Client: The target is cell division protein ZapA from Rhodomicrobium: MAQVSVVVNGRSFRLACRDGEEPRVQELAGEIDSLISKLKGNAKATQDDRLFLMAALVLADQLSDAQAELQRARQLVDGRAYHVIEGGAQAMQRDLSRALEAAAARVEPLPRISNGS

The starting antibody Fv, with heavy (HC) and light (LC) chains each numbered sequentially, is: VH: DVQLQESGPSLVKPSQTLSLTCSVTGDTDKLNFRSWIRKFPGNRLEYMGYVFGKVIKIYNPSLKSRISITRDTSKNQYYLDLNSVTTEDTATYYCANSKLKYWGQGTLVTVSA VL: DIVLTQSPATLSVTPGNSVSLSCRASQSIDNYLHWYQQKSHESPRLLIKYASTRESGIPSRFSGSGSGTDFTLSINSVETEDFGMYFCQQSYDDLATFGGGTKLEIK

Predicted complex (target, then binder):
Amino acid sequence: MAQVSVVVNGRSFRLACRDGEEPRVQELAGEIDSLISKLKGNAKATQDDRLFLMAALVLADQLSDAQAELQRARQLVDGRAYHVIEGGAQAMQRDLSRALEAAAARVEPLPRISNGS
Amino acid sequence: DVQLQESGPSLVKPSQTLSLTCSVTGDTDKLNFRSWIRKFPGNRLEYMGYVFGKVIKIYNPSLKSRISITRDTSKNQYYLDLNSVTTEDTATYYCANSKLKYWGQGTLVTVSA
Amino acid sequence: DIVLTQSPATLSVTPGNSVSLSCRASQSIDNYLHWYQQKSHESPRLLIKYASTRESGIPSRFSGSGSGTDFTLSINSVETEDFGMYFCQQSYDDLATFGGGTKLEIK
Repeated sequence: MAQVSVVVNGRSFRLACRDGEEPRVQELAGEIDSLISKLKGNAKATQDDRLFLMAALVLADQLSDAQAELQRARQLVDGRAYHVIEGGAQAMQRDLSRALEAAAARVEPLPRISNGS
Repeated sequence: DVQLQESGPSLVKPSQTLSLTCSVTGDTDKLNFRSWIRKFPGNRLEYMGYVFGKVIKIYNPSLKSRISITRDTSKNQYYLDLNSVTTEDTATYYCANSKLKYWGQGTLVTVSA
Repeated sequence: DIVLTQSPATLSVTPGNSVSLSCRASQSIDNYLHWYQQKSHESPRLLIKYASTRESGIPSRFSGSGSGTDFTLSINSVETEDFGMYFCQQSYDDLATFGGGTKLEIK
């Protein structure tokens, strides 16, 4: 077990992590610190707990967007997989199960973030 | 190189919703402030509010229940909706970036029966 | 709300003379005070950021000073192109506010 110190919004935090994960934790903390700096903008009077909540909301929204984009990309792959199978109809007996298995393996859905608002 | 441009109706009737669009070019960053400001007759400026990203929003308390600022990052646009307008909402409306360095040209909206 | 009070409301000046415009904040805002110029039919133009830092492309005859509650915009040797409205704006608070403006006009 290792410890890493990170600085976010001028505050130092000591975190436990697995051995060898220190560089990754530093990198993620640096990304959060960059977002906090943008959220402060040119303003000064913002409470720390509010800044961290705002950062968390921005990151949650980005995650939701990325999952939605992934879902759309999976739907496009499913459409292309059906087109490939249909275009191969004349050779369908020989190659059909291979194309369907390849298409099915490519179209496994990823979990999506449910919007409970 | 950053440019902002307001679009929308120039005349709105009392009690209706004023809806404006700001189109941005030269800045595709999704994690920045997008602001609305208005200038009343008599040269008084009022900061109306902002959106940061899509979810972080601050509204002027004088407008609280009437204002909504939203953003479509895929179109690089953001929007102002001001409900239940009166003649006192007659103003030139500006969109601006986070540091209020780049401003749109402004659009005059008249609220009149 | 942080209130910014600008004075005078109108300032008449002969080109070539120097002027100072005042902005007073209702509470300390450190150096989070910015100055804008707005000419007729134009959008506001950022002149000075953070009380004293001139924005790129702004003539050196414009300068800003002050901190806390009292701020000054100085225009050394006013030119005819300088006439118009001047506003201060604070960014200390999450919600920006503007001063009431000073109109700079030809005497």

Consultant: All structures here are computed, and every effect on binding is inferred from those models rather than measured.

Client: What does HC p.Val55Thr do?

Consultant: The predicted effect is negative. Val55, in CDR-H2, rests against ZapA Leu57 and Asp61, whereas threonine keeps only Asp61. It has a similar shape but swaps a methyl for a hydroxyl, which probably makes it a poorer neighbor for leucine. The starting design remains the reference.

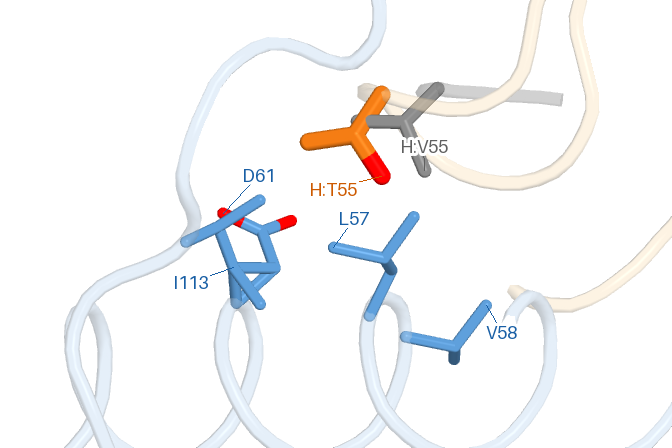
HC p.Val55Thr near ZapA Leu57, Val58 and Asp61, with the old side chain gray, the new one orange and target residues blue. Only one of the repeated predictions is pictured each time, with dashes for its possible hydrogen bonds; the text follows the consensus of the predictions, so the two can differ.

Client: How about HC p.Ile56Val/LC p.Asp94Glu?

Consultant: The pair comes out ahead in the prediction and becomes the reference. In CDR-L3, Glu94 keeps the salt bridge to ZapA Arg50 and, being longer, also lies against that residue and Ala43. HC Val56 retains ZapA Met54 but gives up Leu57 and Val58. Elsewhere, HC Phe33 gains ZapA Asn42, LC Tyr32 and Tyr50 lose it, and Tyr32 also leaves Ala43. Glutamate's reach may help, but neither substitution is tested alone.

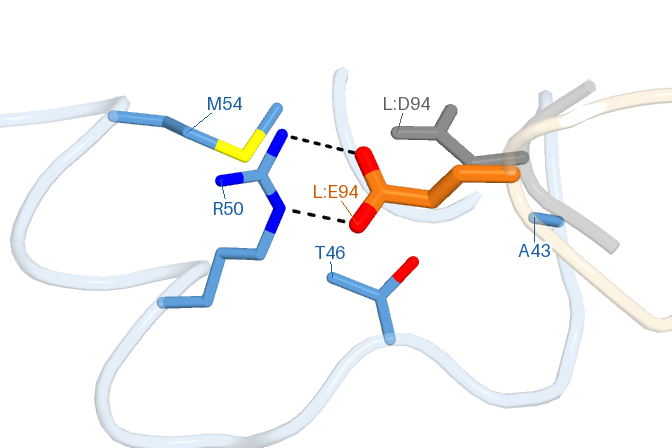
LC p.Asp94Glu with ZapA Ala43, Thr46, Arg50 and Met54.

Client: And HC p.Val55His/LC p.Tyr92Gln?

Consultant: The calculation strongly disfavors it and finds no reliable placement for the antibody. In the reference, HC Val55 meets ZapA Leu57 and Asp61, while LC Tyr92 lies along the target's loop at Lys44 and Ala45, hydrogen-bonding backbone to backbone. Both sites change at once, and without a trustworthy model I cannot divide the blame.

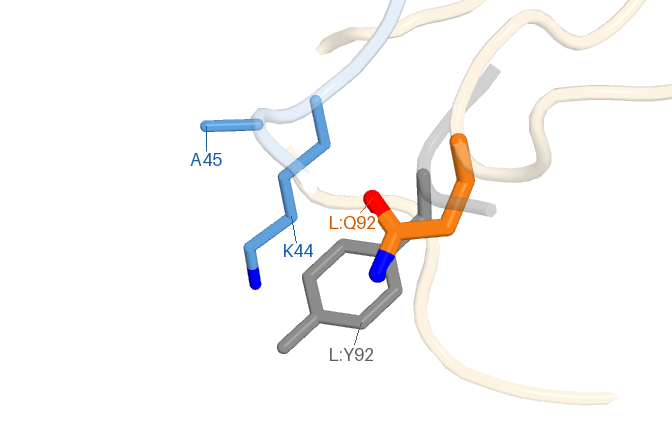
LC p.Tyr92Gln beside ZapA Lys44 and Ala45.

Client: What happens with LC p.Tyr32Trp?

Consultant: Here the predicted effect is positive, giving a new reference. This CDR-L1 tyrosine touches ZapA Lys44, and tryptophan covers Ala43 as well. The broader ring plausibly offers more surface to the alanine and to the hydrocarbon stretch of the lysine.

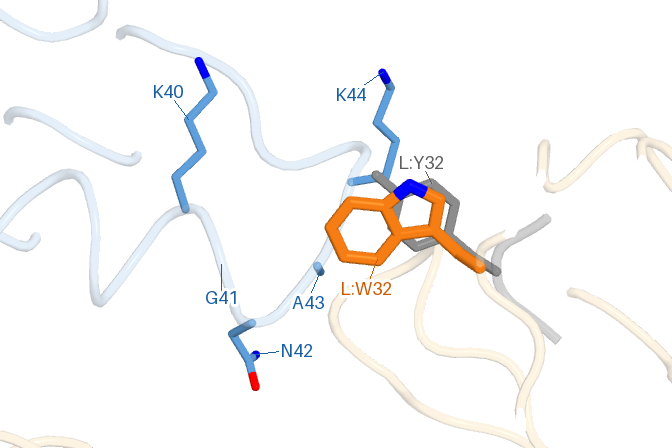
LC p.Tyr32Trp by the ZapA stretch from Lys40 to Lys44.

Client: What about HC p.Asp29Leu/p.Phe33Trp, in CDR-H1?

Consultant: That comes out behind in the prediction. Leucine cannot replace Asp29's salt bridge to ZapA Lys38 and finds no lasting partner. Trp33 keeps phenylalanine's contacts with ZapA Leu39 and Asn42 and adds hydrogen bonding to the backbone of Lys38 and Leu39. HC Tyr50 gains ZapA Asn42, while LC Glu94 loses Ala43. The missing charge pair may outweigh the gains, though the substitutions are not separated.

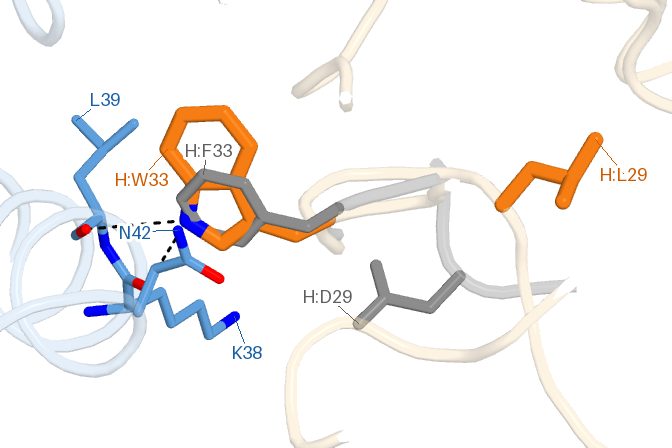
HC p.Asp29Leu/p.Phe33Trp with ZapA Lys38, Leu39 and Asn42.

Client: How does HC p.Val56Ile/p.Ile58Glu fare?

Consultant: The predicted effect is neutral, so the reference stands. Ile56 recovers ZapA Leu57 and Val58. Glu58 forms a salt bridge with ZapA Arg50, which isoleucine only grazes. HC Tyr50 also hydrogen-bonds to that arginine, and LC Glu94 to ZapA Thr46. The contacts do not explain the tie, though the cost of stripping water from charged groups could offset them.

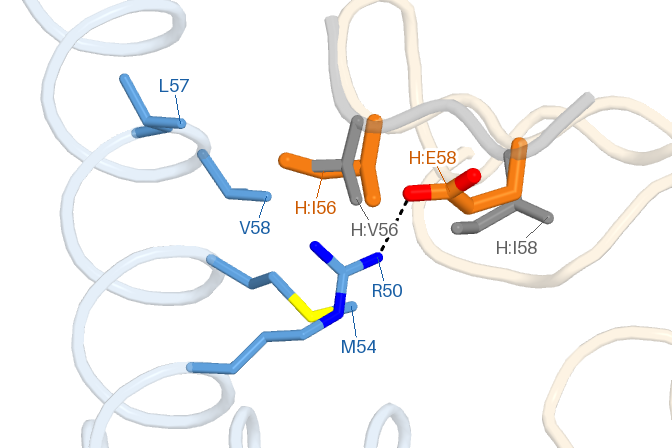
HC p.Val56Ile/p.Ile58Glu with ZapA Arg50, Met54, Leu57 and Val58.

Client: And HC p.Tyr50Arg?

Consultant: It is disfavored by the calculation. The CDR-H2 tyrosine only skims ZapA Asn42, Arg50 and Met54, and arginine holds on to none of them. ZapA Asn42 shifts from HC Phe33 to LC Trp32 and Ser91, and LC Glu94 loses ZapA Ala43. The ring may support neighboring contacts, and a positive charge may be unwelcome near the target's own arginine.

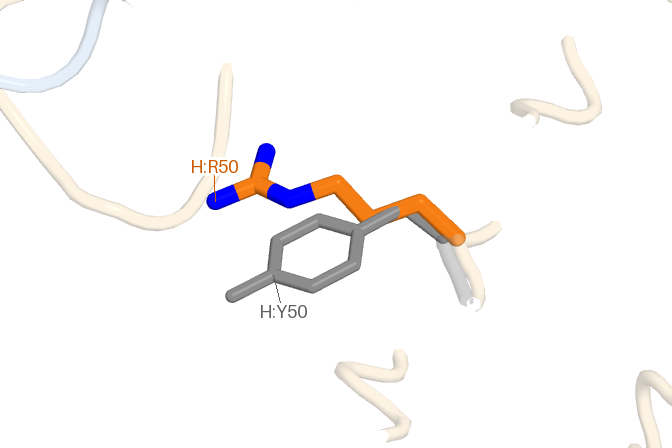
HC p.Tyr50Arg, with the old binder laid onto the new pose and no target residue close enough to draw.

Client: What comes of HC p.Phe33Ser/LC p.Tyr92Ser/LC p.Glu94Ser?

Consultant: This falls far behind in the prediction. HC Ser33 hydrogen-bonds to the backbone of ZapA Lys38 but abandons Leu39 and Asn42. LC Ser92 merely brushes ZapA Lys44, without the backbone bonds, and LC Ser94 loses Ala43, Thr46 and the Arg50 salt bridge. HC Leu31 gains ZapA Leu35 and Gln62, and HC Val56 gains Val58, but that apparently cannot compensate for removing two rings and a charge.

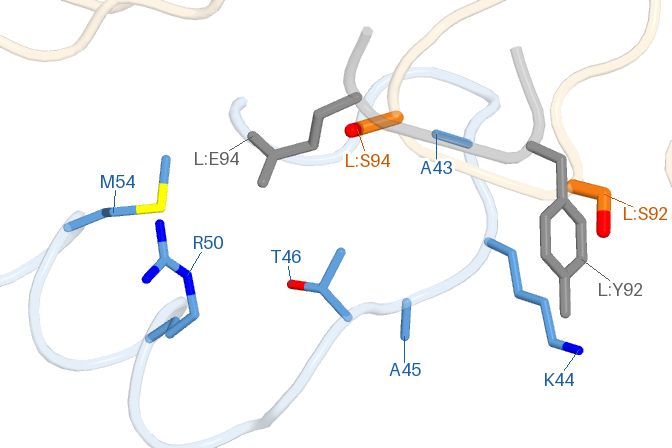
LC p.Tyr92Ser/p.Glu94Ser with ZapA Ala43 to Thr46, Arg50 and Met54.

Client: How about HC p.Leu31Gly/LC p.Tyr92His?

Consultant: The calculation disfavors this pair. Glycine forfeits leucine's faint contacts with ZapA Leu35, Lys38, Val58 and Gln62. LC His92 preserves the backbone bonds to ZapA Lys44 and Ala45 but nestles only against Lys44. LC Trp32 gains ZapA Gly41, while HC Asp29 loses its salt bridge to Lys38. Glycine may loosen CDR-H1, or the smaller ring may cover too little.

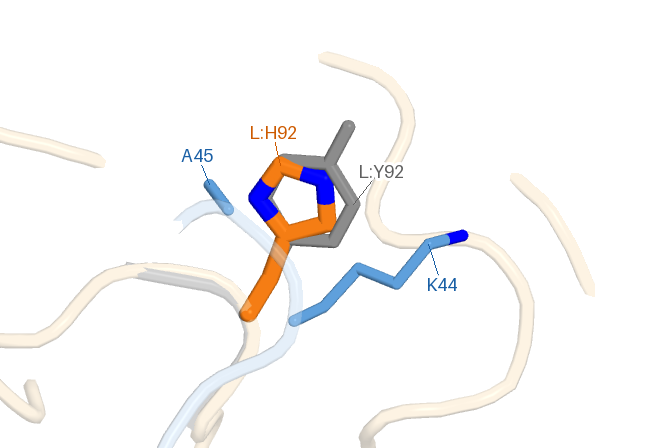
LC p.Tyr92His next to ZapA Lys44 and Ala45.

Client: What does HC p.Phe52Asp do?

Consultant: Its predicted effect is strongly negative, and no dependable bound arrangement emerges. Phe52, in CDR-H2, sits among ZapA Leu35, Lys38, Leu39 and Val58, a largely hydrophobic helical surface. Aspartate removes the ring and introduces a charge that would be costly to bury, even near a lysine. I infer that Phe52 is an anchor.

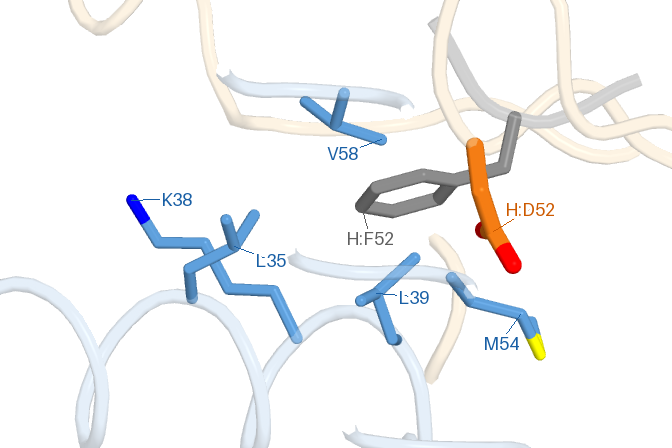
HC p.Phe52Asp with ZapA Leu35, Lys38, Leu39, Met54 and Val58.

Client: And HC p.Asp29Glu/p.Val56Phe?

Consultant: They come out far behind in the prediction. Glu29 keeps the salt bridge to ZapA Lys38, and Phe56 reaches beyond Met54 to Leu57 and Val58. However, HC Phe52 loses ZapA Lys38, HC Val55 loses Leu57, and LC Glu94 loses Thr46. Isoleucine reaches the same residues in the earlier tie, so the bulkier ring may crowd its neighbors, although Glu29 could contribute.

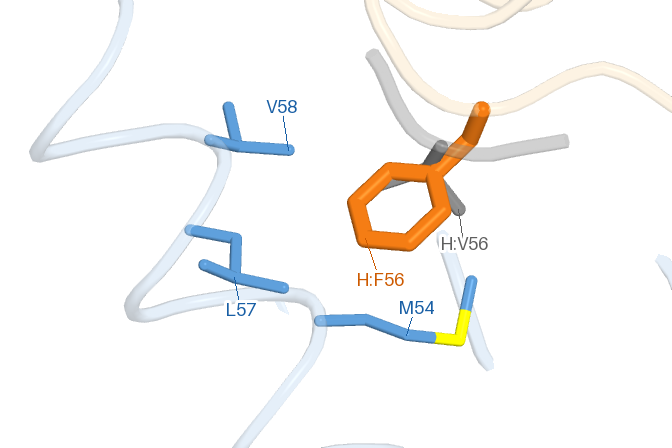
HC p.Val56Phe with ZapA Met54, Leu57 and Val58.

Client: What about HC p.Tyr50Pro/HC p.Lys57Arg/LC p.Tyr92Ile?

Consultant: The combination is heavily disfavored by the calculation, and the antibody shifts position. HC Pro50 and Arg57 lose their predecessors' light touch on the target. LC Ile92 keeps ZapA Lys44 but loses Ala45 and the backbone bonds. HC Lys54 and Val56 gain contacts with ZapA Asp61 and Leu57 respectively, but HC Phe33 leaves Asn42, and HC Phe52 leaves Leu35 and Lys38. Proline might distort the strand supporting CDR-H2, though no single cause is isolated.

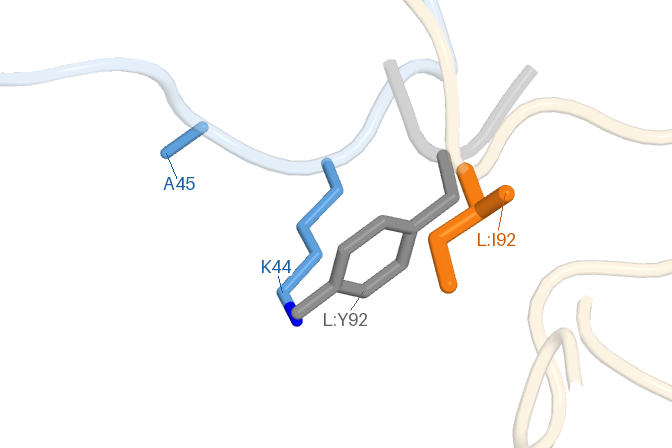
LC p.Tyr92Ile alongside ZapA Lys44 and Ala45.

Client: How does HC p.Lys30Pro/p.Leu31Asn/p.Ser98Asp fare?

Consultant: It is favored by the calculation and becomes the reference. Where Leu31 only skirts the target, Asn31 settles against ZapA Leu35 and hydrogen-bonds to Gln62, an amide meeting an amide. HC positions 30 and 98 have no persistent contact before or after. Asn31 is the visible explanation, but proline may stiffen CDR-H1, and the more negative overall charge may suit the target's nearby lysines.

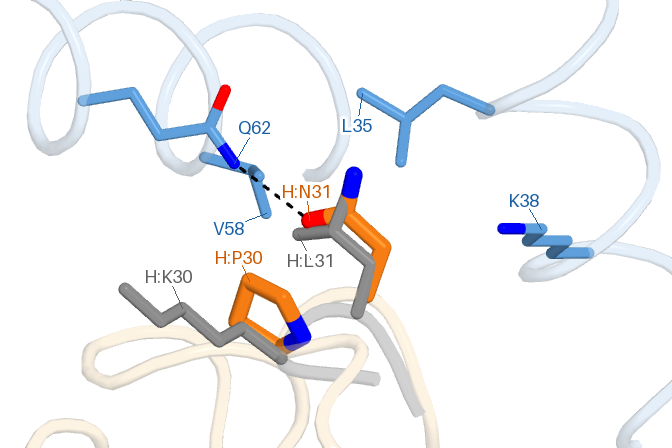
HC p.Lys30Pro/p.Leu31Asn with ZapA Leu35, Lys38, Val58 and Gln62.

Client: And HC p.Asn32Thr?

Consultant: It comes out level in the prediction, and the reference stays. Neither side chain engages ZapA consistently, which probably explains why exchanging these small polar residues matters little.

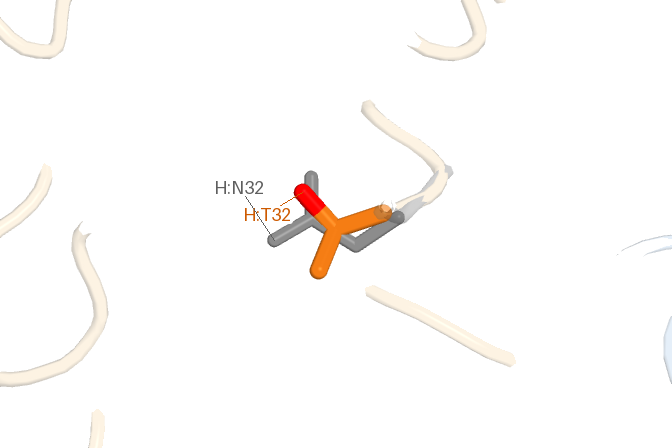
HC p.Asn32Thr, with no target residue near enough to draw.

Client: What happens with HC p.Lys99Gln/LC p.Asp93Glu?

Consultant: The calculation shows no real preference, so neither is kept. In CDR-H3, Gln99 brushes ZapA Gly41, as lysine does, plus Asn42. LC position 93 grazes ZapA Ala43 with either acid. Both appear too peripheral for these changes to count.

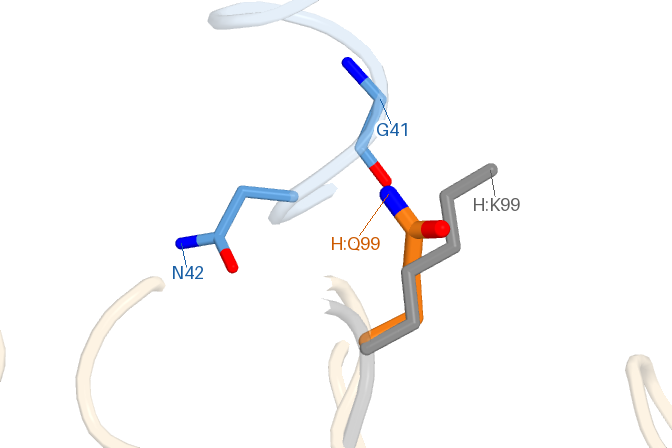
HC p.Lys99Gln near ZapA Gly41 and Asn42.

Client: Which design leads overall?

Consultant: The one carrying HC p.Lys30Pro/p.Leu31Asn/p.Ile56Val/p.Ser98Asp and LC p.Tyr32Trp/p.Asp94Glu. It comes out far ahead of the start in the prediction, with a confidently modelled interface.

Its sequence is: VH: DVQLQESGPSLVKPSQTLSLTCSVTGDTDPNNFRSWIRKFPGNRLEYMGYVFGKVVKIYNPSLKSRISITRDTSKNQYYLDLNSVTTEDTATYYCANDKLKYWGQGTLVTVSA VL: DIVLTQSPATLSVTPGNSVSLSCRASQSIDNWLHWYQQKSHESPRLLIKYASTRESGIPSRFSGSGSGTDFTLSINSVETEDFGMYFCQQSYDELATFGGGTKLEIK

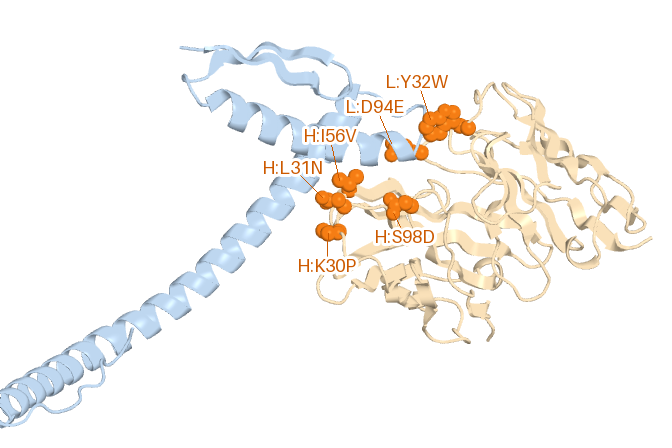
The final complex, with ZapA pale blue, the antibody pale orange and side chains differing from the start as orange spheres.

Client: So what does ZapA want from a binder?

Consultant: On its helices, the predictions favor hydrophobic cover: aromatic HC Phe52 over ZapA Leu35, Leu39 and Val58, HC Phe33 by Leu39 and Asn42, and compact aliphatic residues at HC 55 and 56, against Leu57 and Met54. On its loop, they favor broad rings: LC Trp32 over ZapA Ala43 and Lys44, and LC Tyr92, whose backbone pairs with Lys44 and Ala45. Every trial replacing Tyr92 falls behind, though none changes it alone.

Around these, the leading model matches polar partners. HC Asp29 meets ZapA Lys38, LC Asp30 meets Lys44, LC Glu94 meets Arg50, HC Lys54 meets Asp61 and Asp65, and HC Asn31 meets Gln62.

The predictions argue against aspartate at HC 52, threonine at HC 55 and arginine at HC 50. Less certainly, they discourage a bulky ring at HC 56, losing the acid at HC 29, and trimming the contacting aromatics. Extra contacts alone do not ensure better predicted binding, especially when established ones give way.